Scientist: The target is ferredoxin: MATYKIIYDREACIGAGVCAAVADKVWVMNDDGKADLVGGKEENGKWVREIDESELEANKQAAEGCPAVVIEIVNKDTDEKVFPK

The starting binder is: SRAERNLRRIARNKEKRIAEIRAGKMSPYLARRYMAAMKIVARTYARKMLGVSEKDAMAMSSAELADVLAGAKNKDLRRLGEVMRGVAELEQ

Modelled complex:
């Protein structure tokens, strides 16, 4: 079963909230106006979490809809970028 | 609920961002992307909380989304409606 890695630059988030609206199993809005990646771990100044294929489409929509382009998605098995292209 | 907390926080923070766009503190490119993102958010909550069909939500202008949200019983949806009114004004 393929897995994917979300890489999220929280510092650059401007709080549009598309991610929390379209993928609310993975994203919540914090009181500081930025999104939190639920279950994410901080790694080299960014937040990282794995998702499986069942959550991929919703999280692609989150990444594509983010105005500051702060969400990257990588296929963990192949290292290919799913977003951004 | 999580959806209600997310909505409350989105609505509050968006009032601040609209003010920044009005003041010229956001690049025109980022402002357009931000307003497009707000329309996505408004459509999503209109569908999830007000039962608007996907077809109708996709067809609505920012002003129409503002009107629909302004009629909601939930106060945070009404705040999002006010944000969408601002988006509609900025689009002109």
């Amino acid at each position: 079963m393929a897995t994917y890695k979300i890489i999220y630059d929280r510092e650059a988030c401007i709080g549009a909230g598309v991610c929390a609206a379209v993928a609310d199993k993975v994203w919540v809005m914090n009181d500081d106006g930025k999104a939190d990646l639920v279950g994410g771990k901080e790694e080299n100044g960014k937040w990282v979490r794995e998702i499986d294929e069942s959550e991929l489409e919703a999280n692609k929509q989150a990444a594509e809809g983010c105005p500051a382009v702060v969400i990257e998605i990588v296929n963990k098995d192949t290292d290919e970028k799913v977003f951004p292209k | 609920s999580r959806a209600e907390r997310n909505l409350r926080r989105i609505a509050r923070n968006k009032e601040k961002r609209i003010a920044e766009i009005r003041a010229g503190k956001m690049s025109p490119y980022l402002a357009r992307r931000y307003m497009a993102a707000m329309k996505i958010v408004a459509r999503t909550y209109a569908r999830k909380m007000l039962g608007v069909s996907e077809k109708d939500a996709m067809a609505m202008s920012s002003a129409e989304l503002a009107d629909v949200l302004a009629g909601a019983k939930n106060k945070d949806l009404r705040r999002l409606g006010e944000v969408m009114r601002g988006v509609a004004e900025l689009e002109q």

Colleague: Every structure and outcome here comes from a prediction model, so real binding may differ.

Scientist: What does R17→Y do? In the binder's first helix, R17 lies against target I14 and hydrogen-bonds to its backbone.

Colleague: The design ranks about level with the start, which remains the incumbent. Tyrosine keeps both interactions, so arginine's charge seems dispensable.

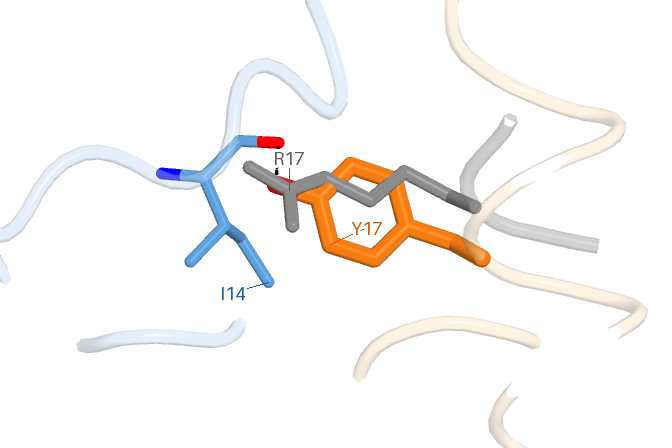
R17→Y beside target I14, with the old side chain gray, the new one orange and the target blue. Here and below, any dashes link polar atoms that lie close in one sampled model; only those that persist from model to model count as bonds in the text.

Scientist: And N13→S? That asparagine, a turn earlier, rests against target G33.

Colleague: It ranks higher and becomes the incumbent. Serine only grazes target G15. A smaller side chain may fit more easily against these glycines, where the surface is mostly backbone.

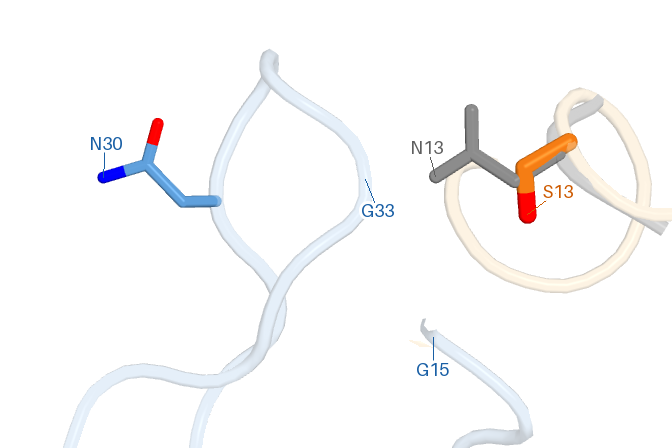
N13→S near target G15, N30 and G33.

Scientist: With S13 in place, what about R17→E, reversing the charge next to target I14?

Colleague: Predicted binding is essentially unchanged, and R17 stays. Glutamate loses the hydrogen bond and hardly reaches I14, suggesting that this contact contributes little.

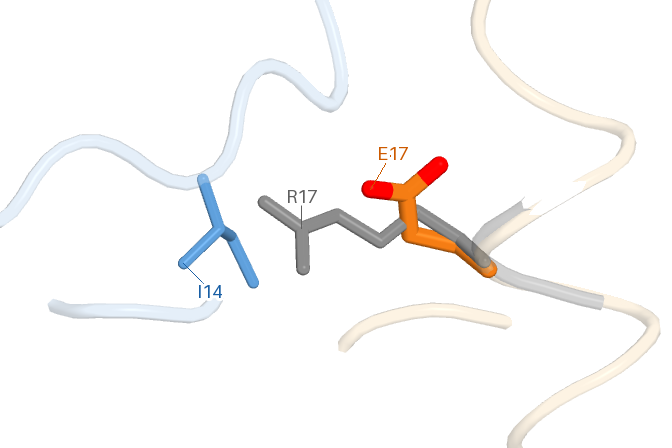
R17→E beside target I14.

Scientist: In the second helix, I40 brushes target V18, V22 and G65. How does I40→R fare?

Colleague: It ranks lower, although arginine settles against V18 and G65 and hydrogen-bonds to the backbone of target Q61. Putting a charge on this largely nonpolar patch may cost more than those contacts return.

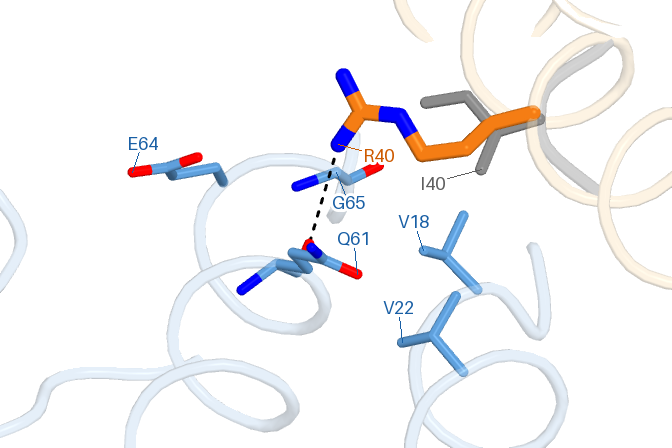
I40→R among target V18, V22, Q61, E64 and G65.

Scientist: What about L30→A, shortening a second-helix side chain that sits against target I14 and P67?

Colleague: Predicted binding is weaker. Alanine has no lasting contact with the target, so leucine's reach is probably needed to cover those hydrophobic loop residues.

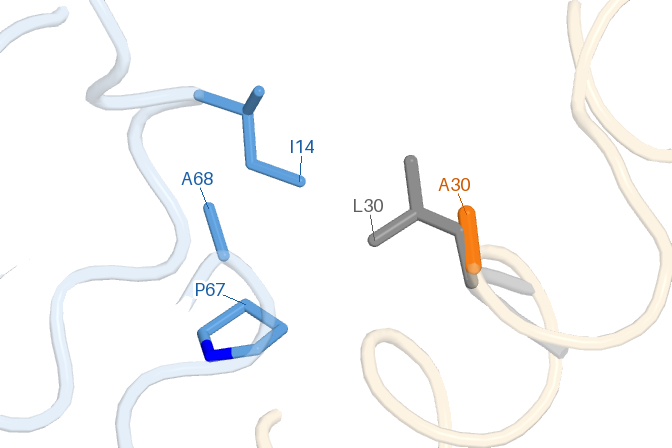
L30→A near target I14, P67 and A68.

Scientist: And I10→H, where the first helix meets target G17 and M29?

Colleague: The ranking hardly moves, so I10 stays. Histidine touches the same residues, apparently filling the space about as well despite being more polar.

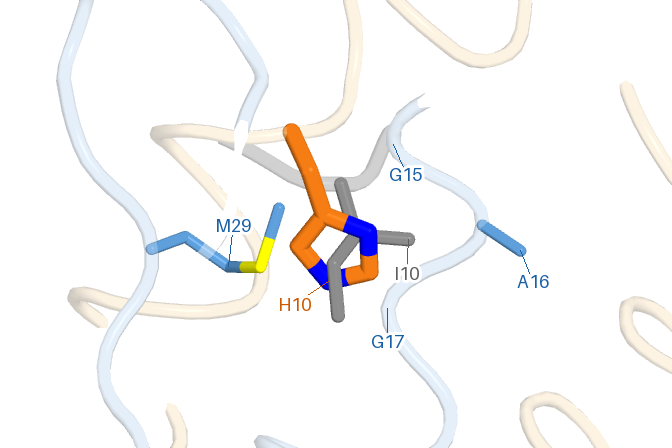
I10→H near target G15, A16, G17 and M29.

Scientist: R33, in the second helix, leans on target P67 and hydrogen-bonds to the backbone of C66 and P67. What does R33→M do?

Colleague: That design ranks lower. Methionine preserves the proline contact but cannot donate hydrogen bonds to backbone carbonyls, which likely explains the drop, even with new bonds forming from binder R2 and N6.

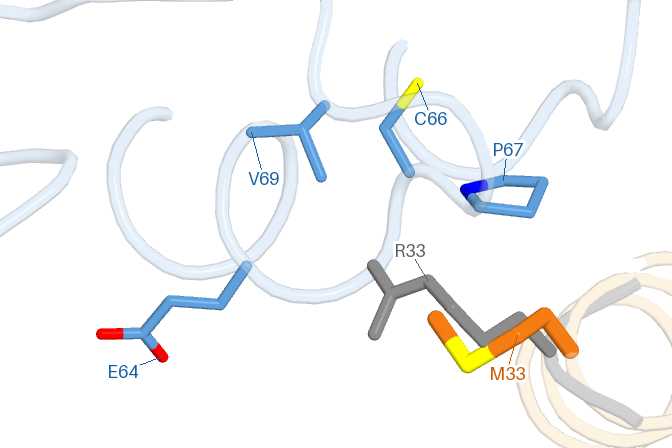
R33→M near target E64, C66, P67 and V69.

Scientist: Further along that helix, V41 contacts target V18. How about V41→F?

Colleague: Predicted binding is much weaker. The ring lies against target G17 and A21 instead, and binder I10 loses its contact with G17. The space seems too tight for phenylalanine.

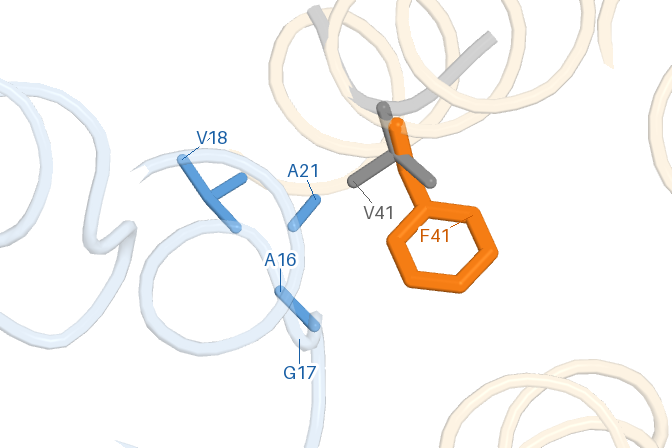
V41→F near target A16, G17, V18 and A21.

Scientist: Take R12→F/K48→E. First-helix R12 forms a salt bridge with target D31. Second-helix K48 forms one with target D24 and hydrogen-bonds to the backbone of A21.

Colleague: The pair ranks lower. Phenylalanine finds no stable partner, and glutamate only skims A21. Losing the salt bridges and bringing a negative charge toward D24 could both hurt, but the substitutions' effects can't be separated.

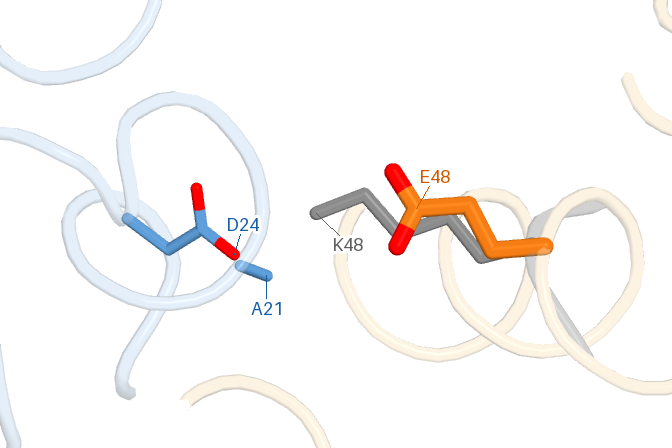
K48→E near target A21 and D24.

Scientist: What of A3→K/N6→V in the first helix? A3 has no consistent contact, while N6 touches target A20, V28 and M29 and hydrogen-bonds to the M29 backbone.

Colleague: Modelled binding is weaker. Lysine stays unengaged, valine keeps only A20, and binder R2 loses target V28. The missing hydrogen bond is a plausible cause, though lysine may contribute.

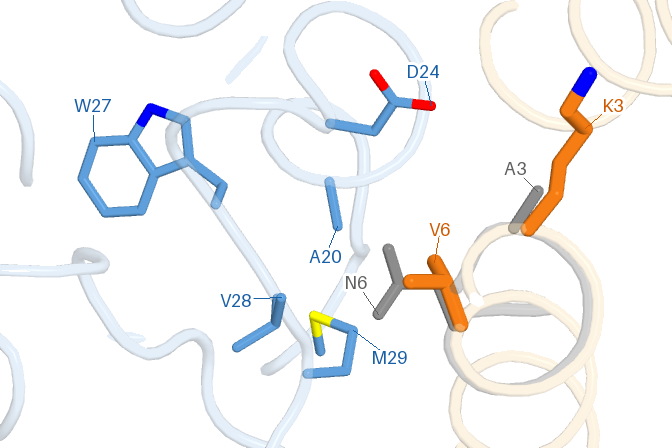
A3→K/N6→V with target A20, D24, W27, V28 and M29.

Scientist: Y34, in the second helix, covers target I14, A16 and P67. What happens with Y34→I?

Colleague: It ranks below the incumbent. Isoleucine keeps I14 and P67 but loses A16, and binder L30 comes away from I14 and P67. Replacing the ring with a branched side chain may disturb the neighboring packing.

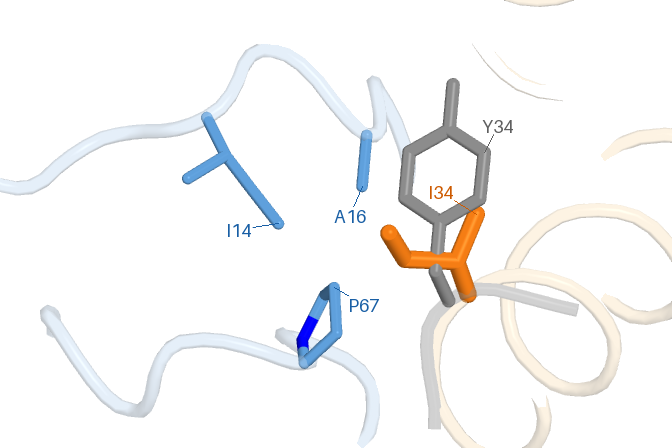
Y34→I near target I14, A16 and P67.

Scientist: And R2→D/Y45→E? R2, early in the first helix, touches target D24 and V28 and hydrogen-bonds to the D24 backbone. Y45, in the second, rests on target A21.

Colleague: The design ranks far lower, and the binder has no reliable placement on the target. Repulsion from acidic residues such as target D24 is plausible, but neither substitution can be singled out.

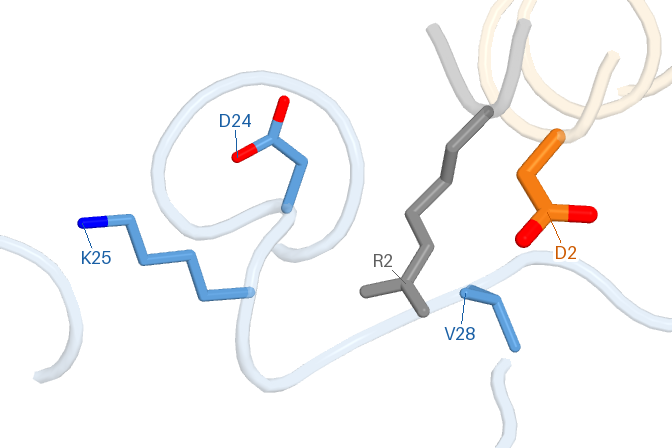
R2→D with target D24, K25 and V28.

Scientist: Returning to the valine against target V18, what does V41→W do?

Colleague: Predicted binding is far weaker, and the docking is too uncertain to assign contacts. As with phenylalanine, a large ring probably lacks room.

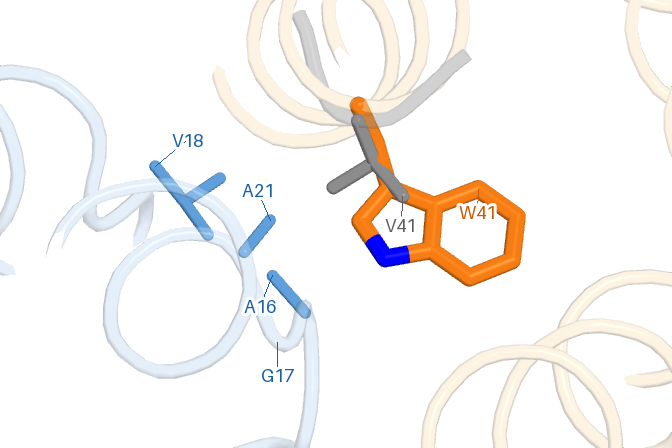
V41→W with target A16, G17, V18 and A21.

Scientist: How about R33→T, putting a small polar residue where arginine bonds to the backbone of target C66 and P67?

Colleague: It ranks lower. Threonine touches P67 but makes neither bond. Together with methionine, it suggests that this position needs both length and hydrogen-bond donors.

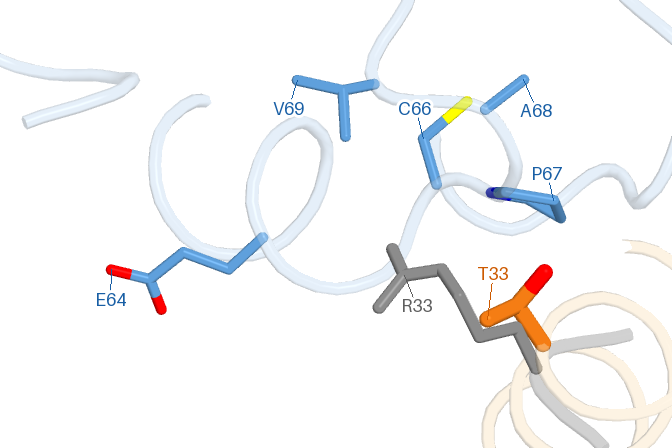
R33→T near target E64, C66, P67, A68 and V69.

Scientist: Consider L30→A/A37→L in the second helix. L30 contacts target I14 and P67, and A37 also meets P67.

Colleague: This ranks much lower. A30 disengages, while L37 reaches target I14, A16 and P67, and several first-helix contacts rearrange. L30→A alone costs less, so leucine at 37 seems to add harm here, perhaps by crowding.

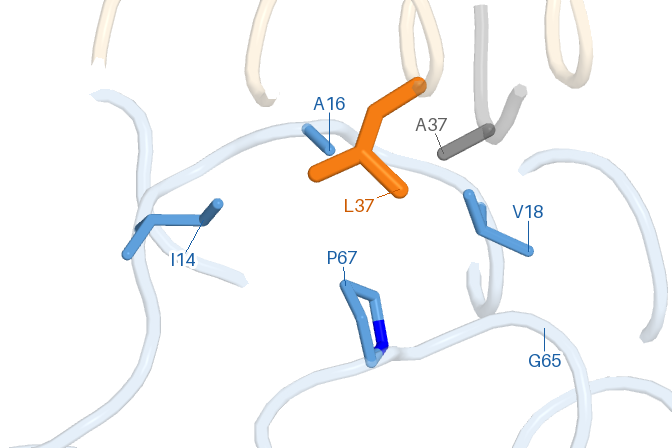
A37→L near target I14, A16, V18, G65 and P67.

Scientist: What about K14→N/T44→V? First-helix K14 hydrogen-bonds to the backbone of target G15 and touches A16. Second-helix T44 sits on target A21.

Colleague: Predicted binding is much stronger, making this the incumbent. N14 bonds to the backbone of both G15 and A16, V44 keeps the A21 contact, and binder S13 now rests against target G33. A short amide may suit the exposed backbone, and valine the alanine's methyl group, but their separate shares are unknown.

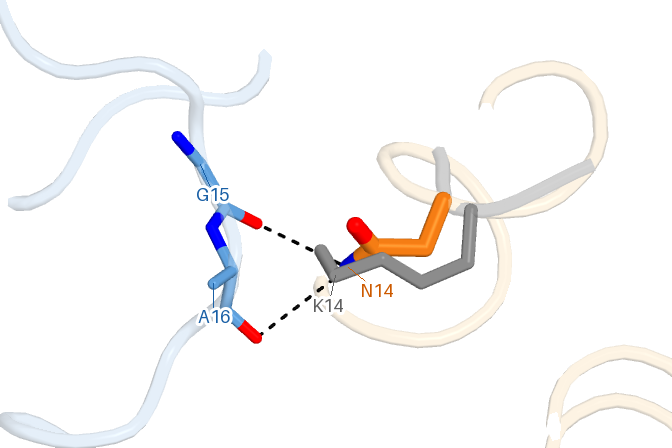
K14→N beside target G15 and A16.

Scientist: And Q92→N, at the binder's tail, which has no regular contact with the target?

Colleague: The rank is about the same, and Q92 stays. Asparagine is likewise away from the interface, presumably too distant to matter.

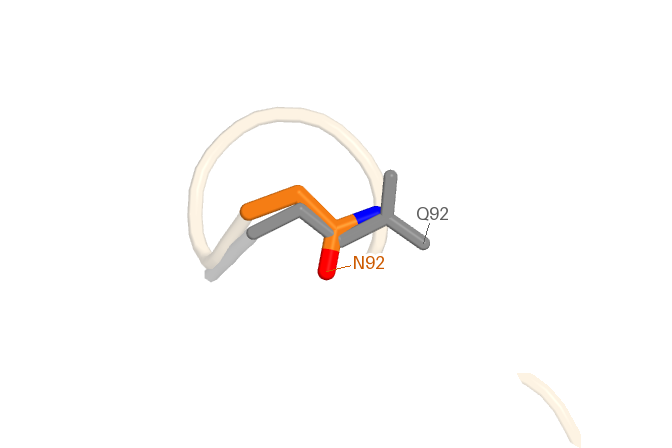
Q92→N, with no target residue near enough to show.

Scientist: In this incumbent, Y34 lies against target A16. How does Y34→W fare?

Colleague: It ranks higher and is carried forward. Tryptophan only lightly touches target I14, A16 and P67, so the contacts don't explain the gain.

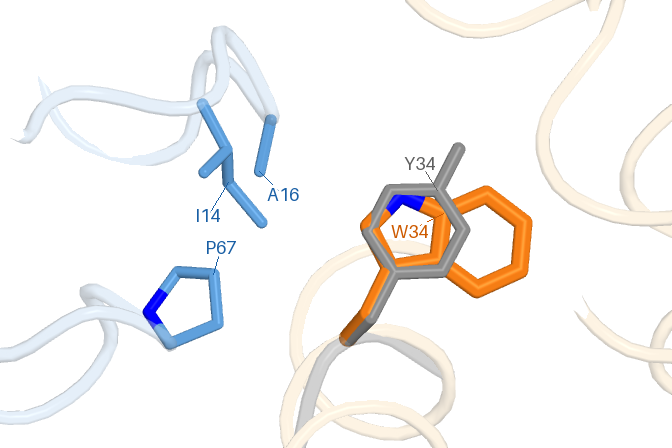
Y34→W near target I14, A16 and P67.

Scientist: What about W34→I/E82→D? W34 grazes those same residues, and E82, in the fifth helix, has no persistent target contact.

Colleague: Expected binding is weaker. I34 contacts target I14 and P67, while D82 remains uninvolved. Binder N6 loses its packing against target A20 and M29, and binder S13 its hydrogen bond to target G33. The earlier Y34→I result points to isoleucine, though D82 isn't excluded.

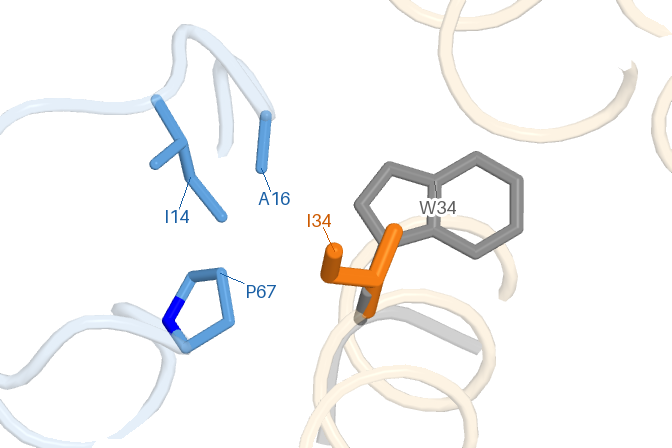
W34→I near target I14, A16 and P67.

Scientist: Which design is best overall?

Colleague: The one carrying N13→S/K14→N/Y34→W/T44→V, which ranks far higher than the start and has a confidently predicted interface: SRAERNLRRIARSNEKRIAEIRAGKMSPYLARRWMAAMKIVARVYARKMLGVSEKDAMAMSSAELADVLAGAKNKDLRRLGEVMRGVAELEQ

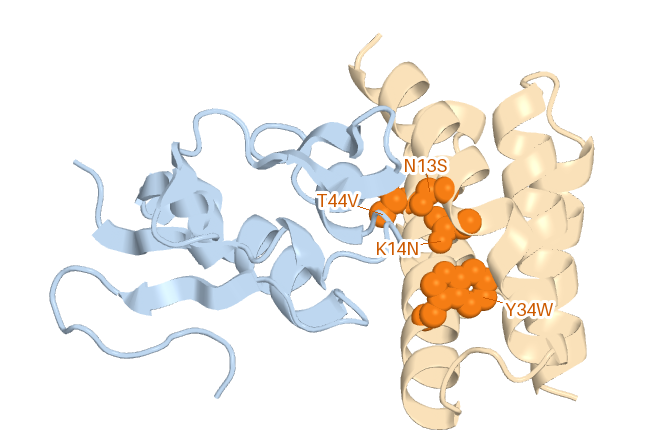
The final complex, with the target pale blue, the binder pale orange and the substituted side chains as orange spheres.

Scientist: So what does this target want from a binder?

Colleague: The predictions favor side chains that hydrogen-bond to its loop backbone: a small serine at binder position 13, a long arginine at 33, and probably asparagines at 6 and 14. They also favor fitted hydrophobic residues: leucine at 30, an aromatic at 34, preferably tryptophan, and compact side chains at 41 and probably 37. Valine at 44 is supported only alongside N14.

Paired substitutions suggest keeping binder R2, R12 and K48 near the acidic target residues D24 and D31, and binder Y45 on target A21. Binder positions 10, 17 and 92 tolerate the substitutions tried. The predictions disfavor large rings at 41, arginine at 40, alanine at 30, isoleucine at 34 and, less certainly, acidic side chains near target D24.